Editing a helical minibinder against a bacterial Holliday junction resolvase

The starting design was an 81-residue minibinder that laid its second and fourth helices against a bacterial Holliday junction resolvase, an enzyme that cuts four-way DNA junctions.

Target: MSSRNKAKGTRFETDVVNFINENKPYNVERRALSGANDKGDIIGVPDFALECKNVKDWSKQLGAFVQEAEIEAGNAGVPFGAVVIKKRNSNTSRSYVVMSLEKFVELMP

Starting binder: SAEEYRKRPLTHKELLQVMRARMALYHAIEANKGKLKTLEDFEALFREVFDEAKKKGNADLIEAYREQLYEEALAYWEKAR

Predicted starting complex, target first:
């Protein structure tokens, strides 16, 4: 179970990286190492630290996931953190991106 | 001074200001994609957008990030073209 869940998470991260690179002229990668401060799962997205979650009961944990992403943004020195949540039985392009309303308003022009 | 900004972590407000300059550059590159054929074309666009970003925001901060913003915009254009 634990090993299977880790593999699902790793695969989802790779899928998210591939989707972004297919649609934006960035050079996005999975983070190879976590240091003393977690900086998010994905590097190379301008101004964002992204935390990926492929878990069943994510709705009960949204607050914690968003807080984690915001802490990771601070650690990475970028203004925004967001959670990318796998939608069940859907391709990666249908994943949810979650951030606080406050941060979303700061993002707006 | 511009150099002092590079010596410390930026505040959240400062990070937003740099982000807005970066996004202005990326948006301008996308809007002019078919017209940017040479490095000279790109650099003219960069100068115009960068100067406007300094005018709209914290000029010293934006100037401090000129080299970083230039290299990021160039990489964006090279990959997007």
């Amino acid at each position: 179970m634990s090993s299977r869940n880790k593999a699902k998470g790793t695969r989802f991260e790779t899928d998210v990286v591939n989707f972004i690179n297919e649609n934006k002229p960035y050079n996005v990668e999975r983070r190879a190492l976590s240091g003393a401060n977690d900086k998010g799962d994905i590097i190379g997205v301008p101004d964002f630290a992204l935390e990926c979650k492929n878990v069943k009961d994510w709705s009960k944990q949204l607050g914690a996931f968003v807080q984690e992403a915001e802490i990771e943004a601070g650690n990475a020195g970028v203004p925004f953190g967001a959670v990318v949540i796998k939608k069940r039985n859907s391709n990666t392009s249908r994943s949810y991106v979650v951030m606080s309303l406050e941060k979303f308003v700061e993002l707006m022009p | 001074s511009a150099e002092e900004y590079r010596k410390r972590p930026l505040t959240h407000k400062e990070l937003l200001q740099v982000m807005r300059a970066r996004m202005a550059l990326y948006h301008a590159i996308e809007a002019n994609k078919g017209k940017l054929k040479t490095l000279e074309d790109f650099e003219a666009l960069f100068r115009e957008v960068f100067d406007e970003a300094k005018k709209k925001g914290n000029a010293d901060l934006i100037e401090a990030y000129r080299e970083q913003l230039y290299e990021e915009a160039l990489a964006y254009w090279e990959k997007a073209r």

On binder helix 2, His12 hydrogen-bonded to the target's Lys103 and Glu106, while Leu15, Leu16 and Met19 covered the patch around target Pro79 and Phe80. Binder Arg20 bonded to the target's Glu106 backbone, Arg22 formed a salt bridge with target Asp47, and binder Tyr26 rested on target Pro46. From helix 4, Tyr76, Lys79 and Ala80 met the target loop carrying Pro25 and its own Tyr26.

Every structure, gain, loss and tie here was computed rather than measured. Each round edited the binder's best version so far, the baseline.

Round 1 combined H12F, L15E, L16I and R22N, and the target was predicted to find this a far looser partner. No reliable pose emerged. Phenylalanine could not make His12's hydrogen bonds, neutral asparagine could not keep the salt bridge, and glutamate brought charge to a nonpolar contact. Any of these could have contributed.

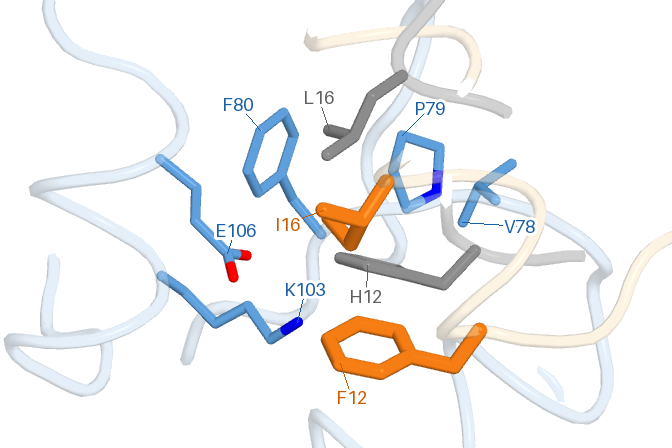
H12F and L16I near target Pro79, Phe80, Lys103 and Glu106, with old side chains gray, new ones orange and target residues blue. Each close-up shows one of several predicted models, with close polar atoms joined by dashes; the text goes by what most predictions agree on, which may be fewer bonds.

In round 2, the predicted outcome of Y26F was no real change. The ring still lay on target Pro46 and now also met the target's Tyr26. The hydroxyl seemed dispensable, but the baseline stayed.

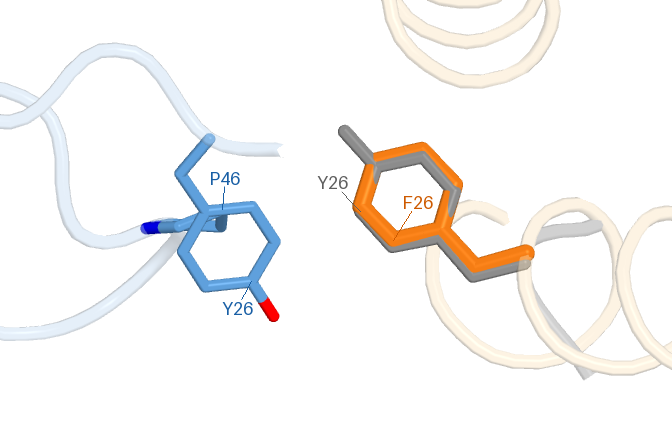
Y26F beside the target's Tyr26 and Pro46.

Round 3's L16V variant was expected to bind more avidly than the baseline. Leucine had touched target Pro79 and Phe80. Valine kept only Phe80, while binder Met19 gained target Leu107. Perhaps the shorter side chain let the helix settle more comfortably. This became the baseline.

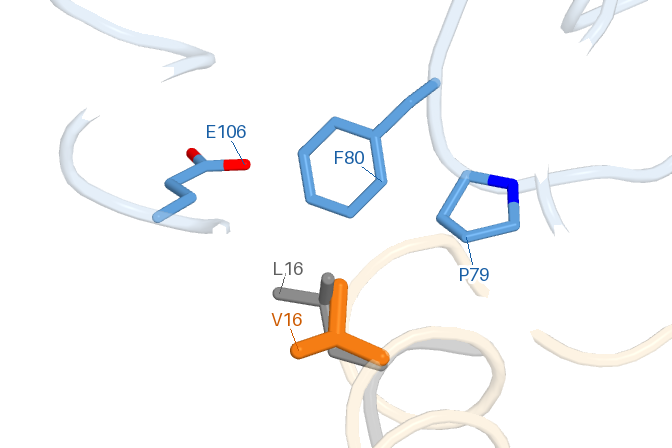
L16V with target Pro79, Phe80 and Glu106.

Here was the deal with round 4's E4A, V16L, V18L and M19H: predicted binding got worse. Binder positions 4 and 18 made no steady target contact either way. Leu16 touched target Phe80 and Glu106, but undid the previous edit. His19 gained a hydrogen bond to target Asp47 while losing Pro79 and Leu107, and binder Arg20 lost a bond to the target's Met108 backbone. The new polar contact may not have repaid those losses, and the edits were dropped.

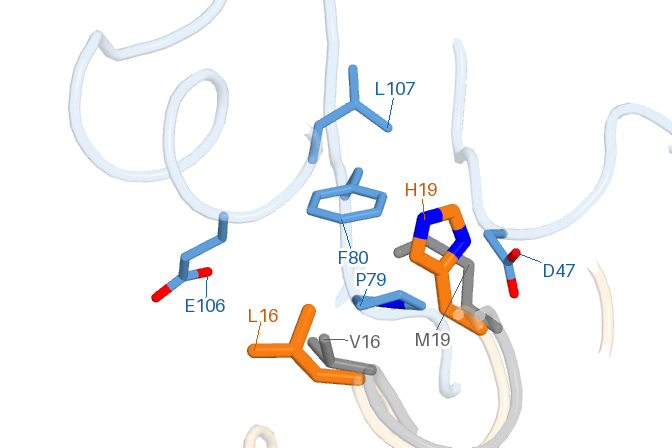
M19H and V16L among target Asp47, Pro79, Phe80, Glu106 and Leu107.

Round 5, with M19F, R20H, Y26F and A80M: a better binder, by prediction. Phe19 gave up target Pro79 but held Asp47, Phe80 and Leu107, the last two being natural partners for a nonpolar ring. His20 kept the bond to the target's Glu106 backbone, lost the one to Met108 and leaned on Leu107. Binder Phe26 shifted from target Pro46 to target Tyr26, Met80 stayed on target Pro25, and Val16 picked up target Glu106. All four edits were carried forward, with the credit undivided.

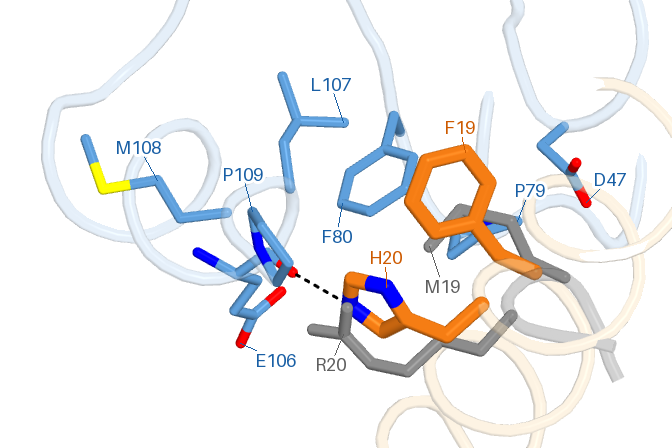
M19F and R20H with target Asp47, Phe80, Glu106, Leu107 and their neighbors.

Round 6 paired Y76W with K79F, and was modelled as binding far less tightly. Both positions had rested on the target's Pro25 and Tyr26. The new rings left that tyrosine, both reaching target Lys24 and Phe79 also reaching Asn23, while binder Met80 lost Pro25. The extra bulk may have displaced helix 4 along the loop. Neither edit was kept.

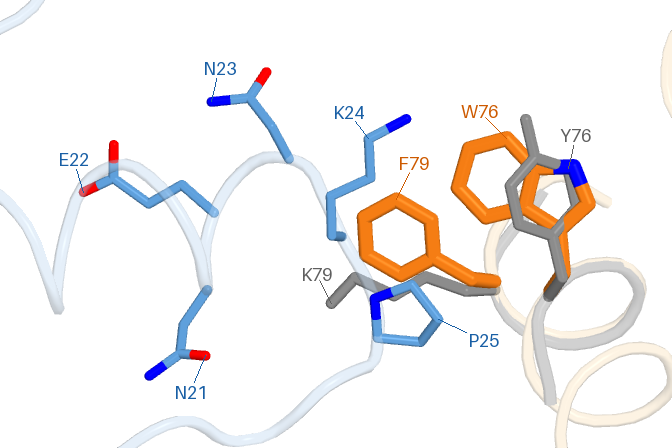
K79F and Y76W along target Asn21 to Pro25, with the old binder laid onto the new pose.

With F19Y and H20L engineered in for round 7, the target was expected to find a much looser partner. Tyr19 kept the same target neighbors as phenylalanine, but Leu20 lost both the Glu106 backbone bond and the Leu107 contact. Leucine's side chain cannot donate a hydrogen bond, which made it a plausible culprit, although the added hydroxyl at 19 could also have cost something.

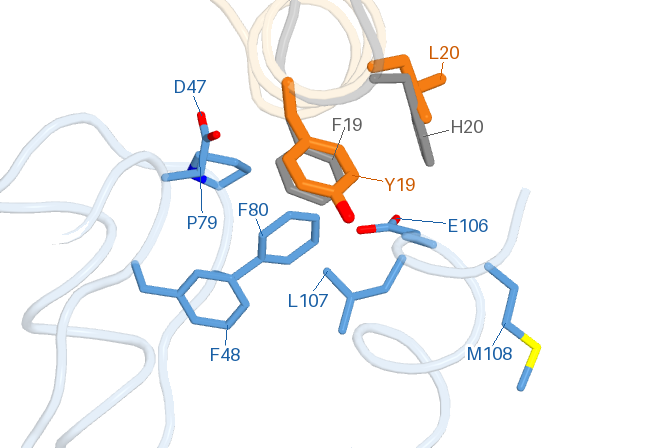
F19Y and H20L near target Asp47, Phe80, Glu106 and Leu107.

The computed outcome of round 8's F26Y and K54F was a loss. The restored tyrosine only grazed the target's Tyr26 and Pro46, where phenylalanine had sat against the former. Position 54, on binder helix 3, had no steady target contact. Since the tyrosine and phenylalanine swap had been neutral in round 2, the blame remained unclear.

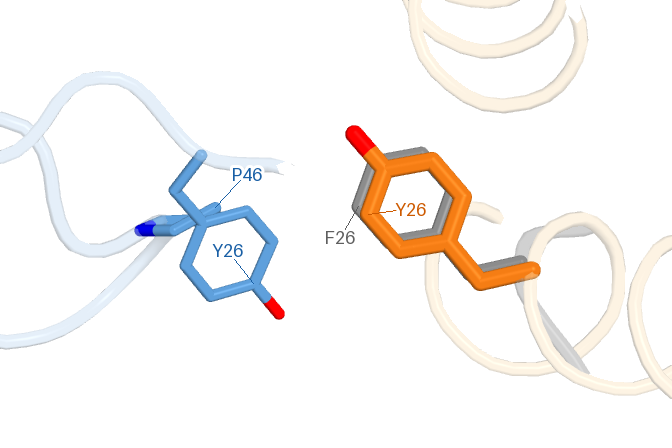
F26Y next to the target's Tyr26 and Pro46.

Round 9's D51E variant was predicted to bind about as well as the baseline. This helix 3 edit preserved the charge, and neither side chain engaged the target. It was not adopted.

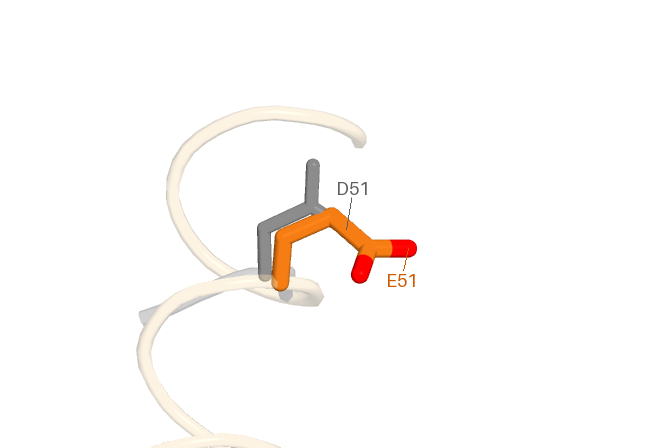
D51E, with no target residue close enough to draw.

For L15K and M80A in round 10, the deal was better predicted binding. Leu15 had touched target Val78 and Pro79, whereas Lys15 lay against Gly77 and Pro79. Lysine's hydrocarbon stem can cover a loop while its charged tip stays in water. Ala80 still met target Pro25, suggesting that methionine's length was unnecessary. The contacts did not show which edit helped, and both entered the baseline.

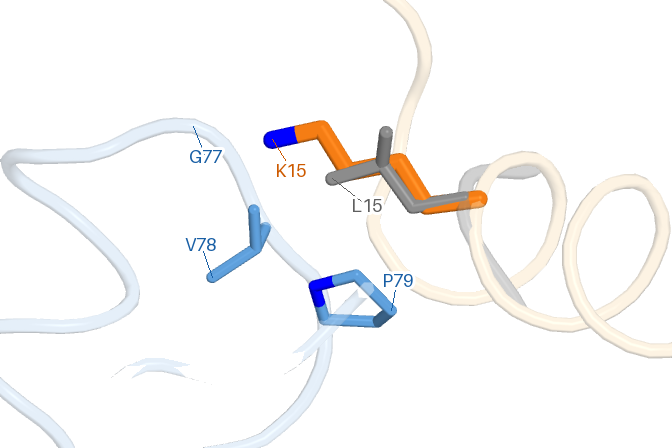
L15K against target Gly77, Val78 and Pro79.

Round 11, with K15W, F19R, M23L and K79V: a far worse binder in the calculation, with no dependable pose. Arginine put a charge where binder Phe19 had met target Phe80 and Leu107, a likely mismatch. Tryptophan added bulk by target Gly77, and valine shortened a helix 4 contact. Binder Met23 had only brushed target Pro46 and Asp47.

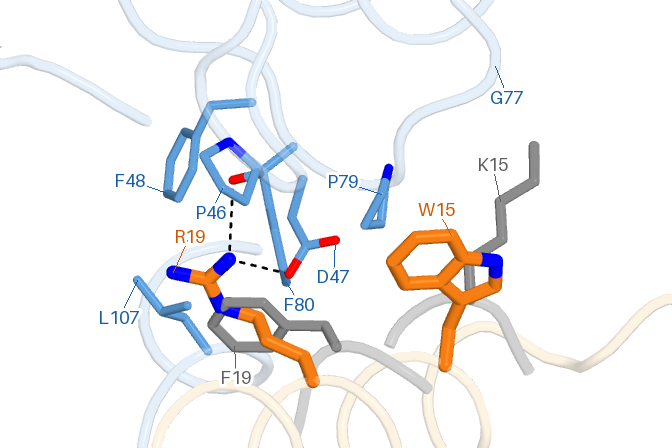
F19R and K15W near target Asp47, Gly77, Pro79, Phe80 and Leu107.

Round 12's V16Q variant was computed to bind much less tightly, and its placement became uncertain. Valine had nestled against target Phe80 and Glu106, while glutamine is longer and polar. Together with round 3, this lone edit suggested a tight spot suited to a small nonpolar side chain.

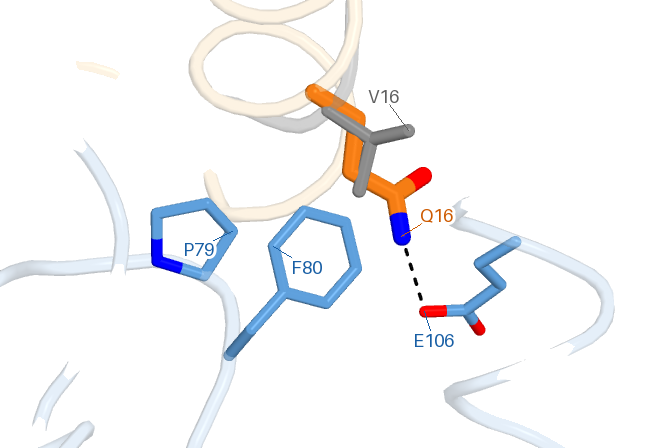
V16Q with target Pro79, Phe80 and Glu106.

Given K15R, F19L, F26L and A80I in round 13, the target was predicted to find a far looser partner. There was no trustworthy pose to inspect. The edits removed the rings facing target Phe80 and Pro46 and enlarged the side chains facing Gly77 and Pro25, so several contacts may have suffered together.

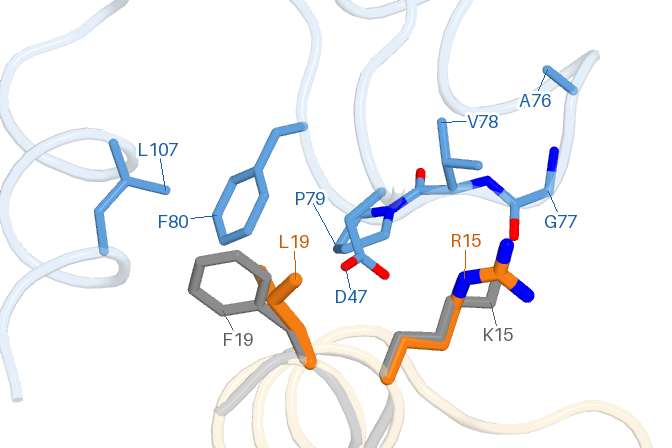
F19L and K15R near target Asp47, Gly77, Pro79, Phe80 and Leu107, with the variant laid onto the earlier design's pose.

In round 14, the modelled outcome of G57L was essentially no change. This binder loop position made no steady target contact as glycine or leucine, and the baseline stood.

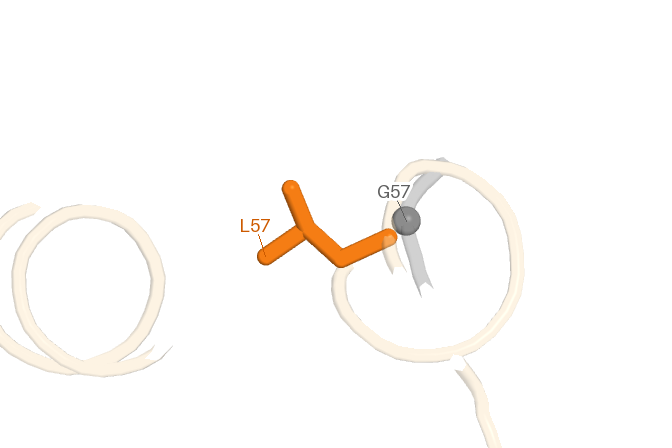
G57L, with no target residue within drawing range.

Round 15's H12W, F19Y, Y76R and A80Q variant was expected to bind far less avidly, and it found no convincing pose. Tryptophan replaced the compact histidine bonded to target Glu106, Tyr19 brought a hydroxyl toward target Phe80, and more polar side chains now faced target Pro25. Their effects could not be separated.

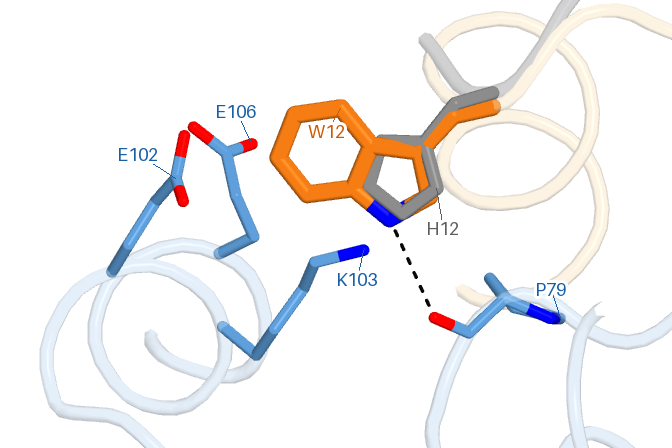
H12W among target Pro79, Glu102, Lys103 and Glu106.

The deal with round 16's H20Y, R22K, M23S and F26L was far worse predicted binding, again without a credible pose. Tyrosine may have been too long for His20's bond to the target backbone, and lysine kept Arg22's charge but lacked its forked tip for gripping target Asp47. The smaller residues at 23 and 26 also offered less cover for target Pro46.

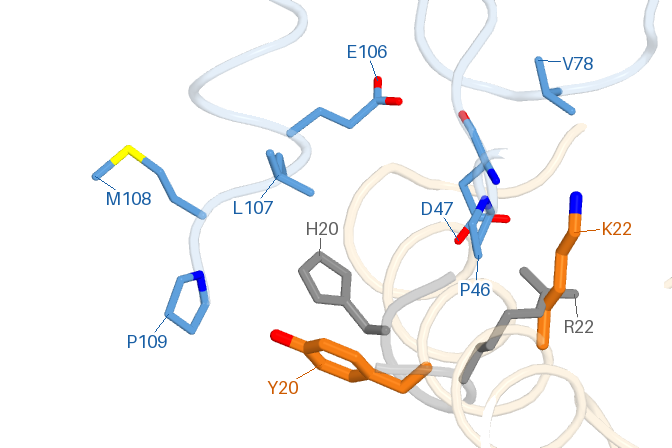
H20Y and R22K near target Pro46, Asp47, Glu106 and Leu107.

Round 17, with F26V and K79V: a much worse binder, as modelled. Binder Val26 lost target Pro46 and scarcely reached target Tyr26. Val79 kept target Pro25 but lost that same tyrosine, and binder Ala80 came off Pro25. A new hydrogen bond from Lys15 to the target's Gly77 backbone did not compensate. Both valines were probably too short to cover the target's tyrosine.

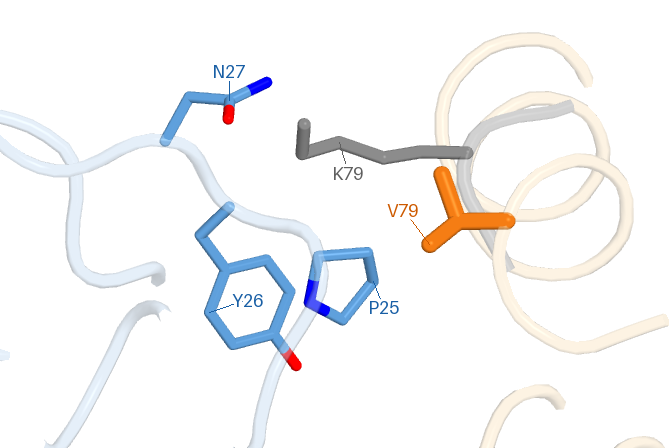
K79V beside the target's Pro25, Tyr26 and Asn27.

The best design was therefore the one from round 10, carrying L15K, L16V, M19F, R20H and Y26F. It had a confidently modelled interface and was predicted to bind far better than the start.

Final binder: SAEEYRKRPLTHKEKVQVFHARMALFHAIEANKGKLKTLEDFEALFREVFDEAKKKGNADLIEAYREQLYEEALAYWEKAR

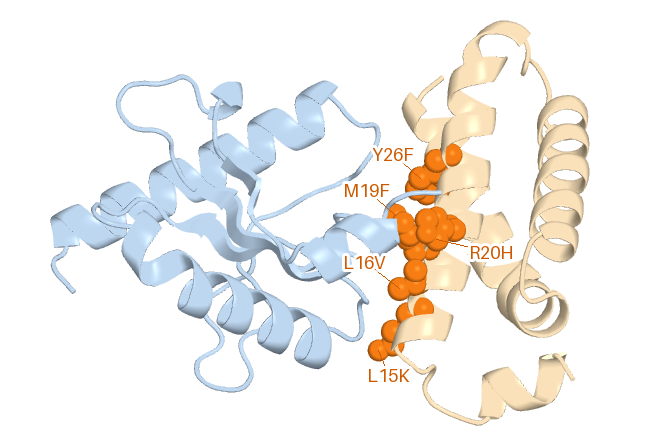
The final complex, with the target pale blue, the binder pale orange and side chains that differ from the start as orange spheres.

The predictions favored a nonpolar center on binder helix 2, with a small valine at 16 against target Phe80 and a phenylalanine at 19 spanning Phe80 and Leu107. Position 16 had the clearest evidence, since most other edits came in groups. Around that center, the favored design had His12 and His20 hydrogen-bonding to target Glu106, Arg22 paired with target Asp47, and Lys15 lying along target Gly77 and Pro79. An aromatic ring at binder position 26, together with Tyr76, Lys79 and Ala80, covered the target's Pro25, Tyr26 and Pro46.

The predictions argued against longer or polar residues at 16, polar ones at 19, and combinations that disturbed the hydrogen-bonding residues, added bulk at 76 and 79, or shortened 26 and 79. Lone edits away from the interface brought no predicted benefit.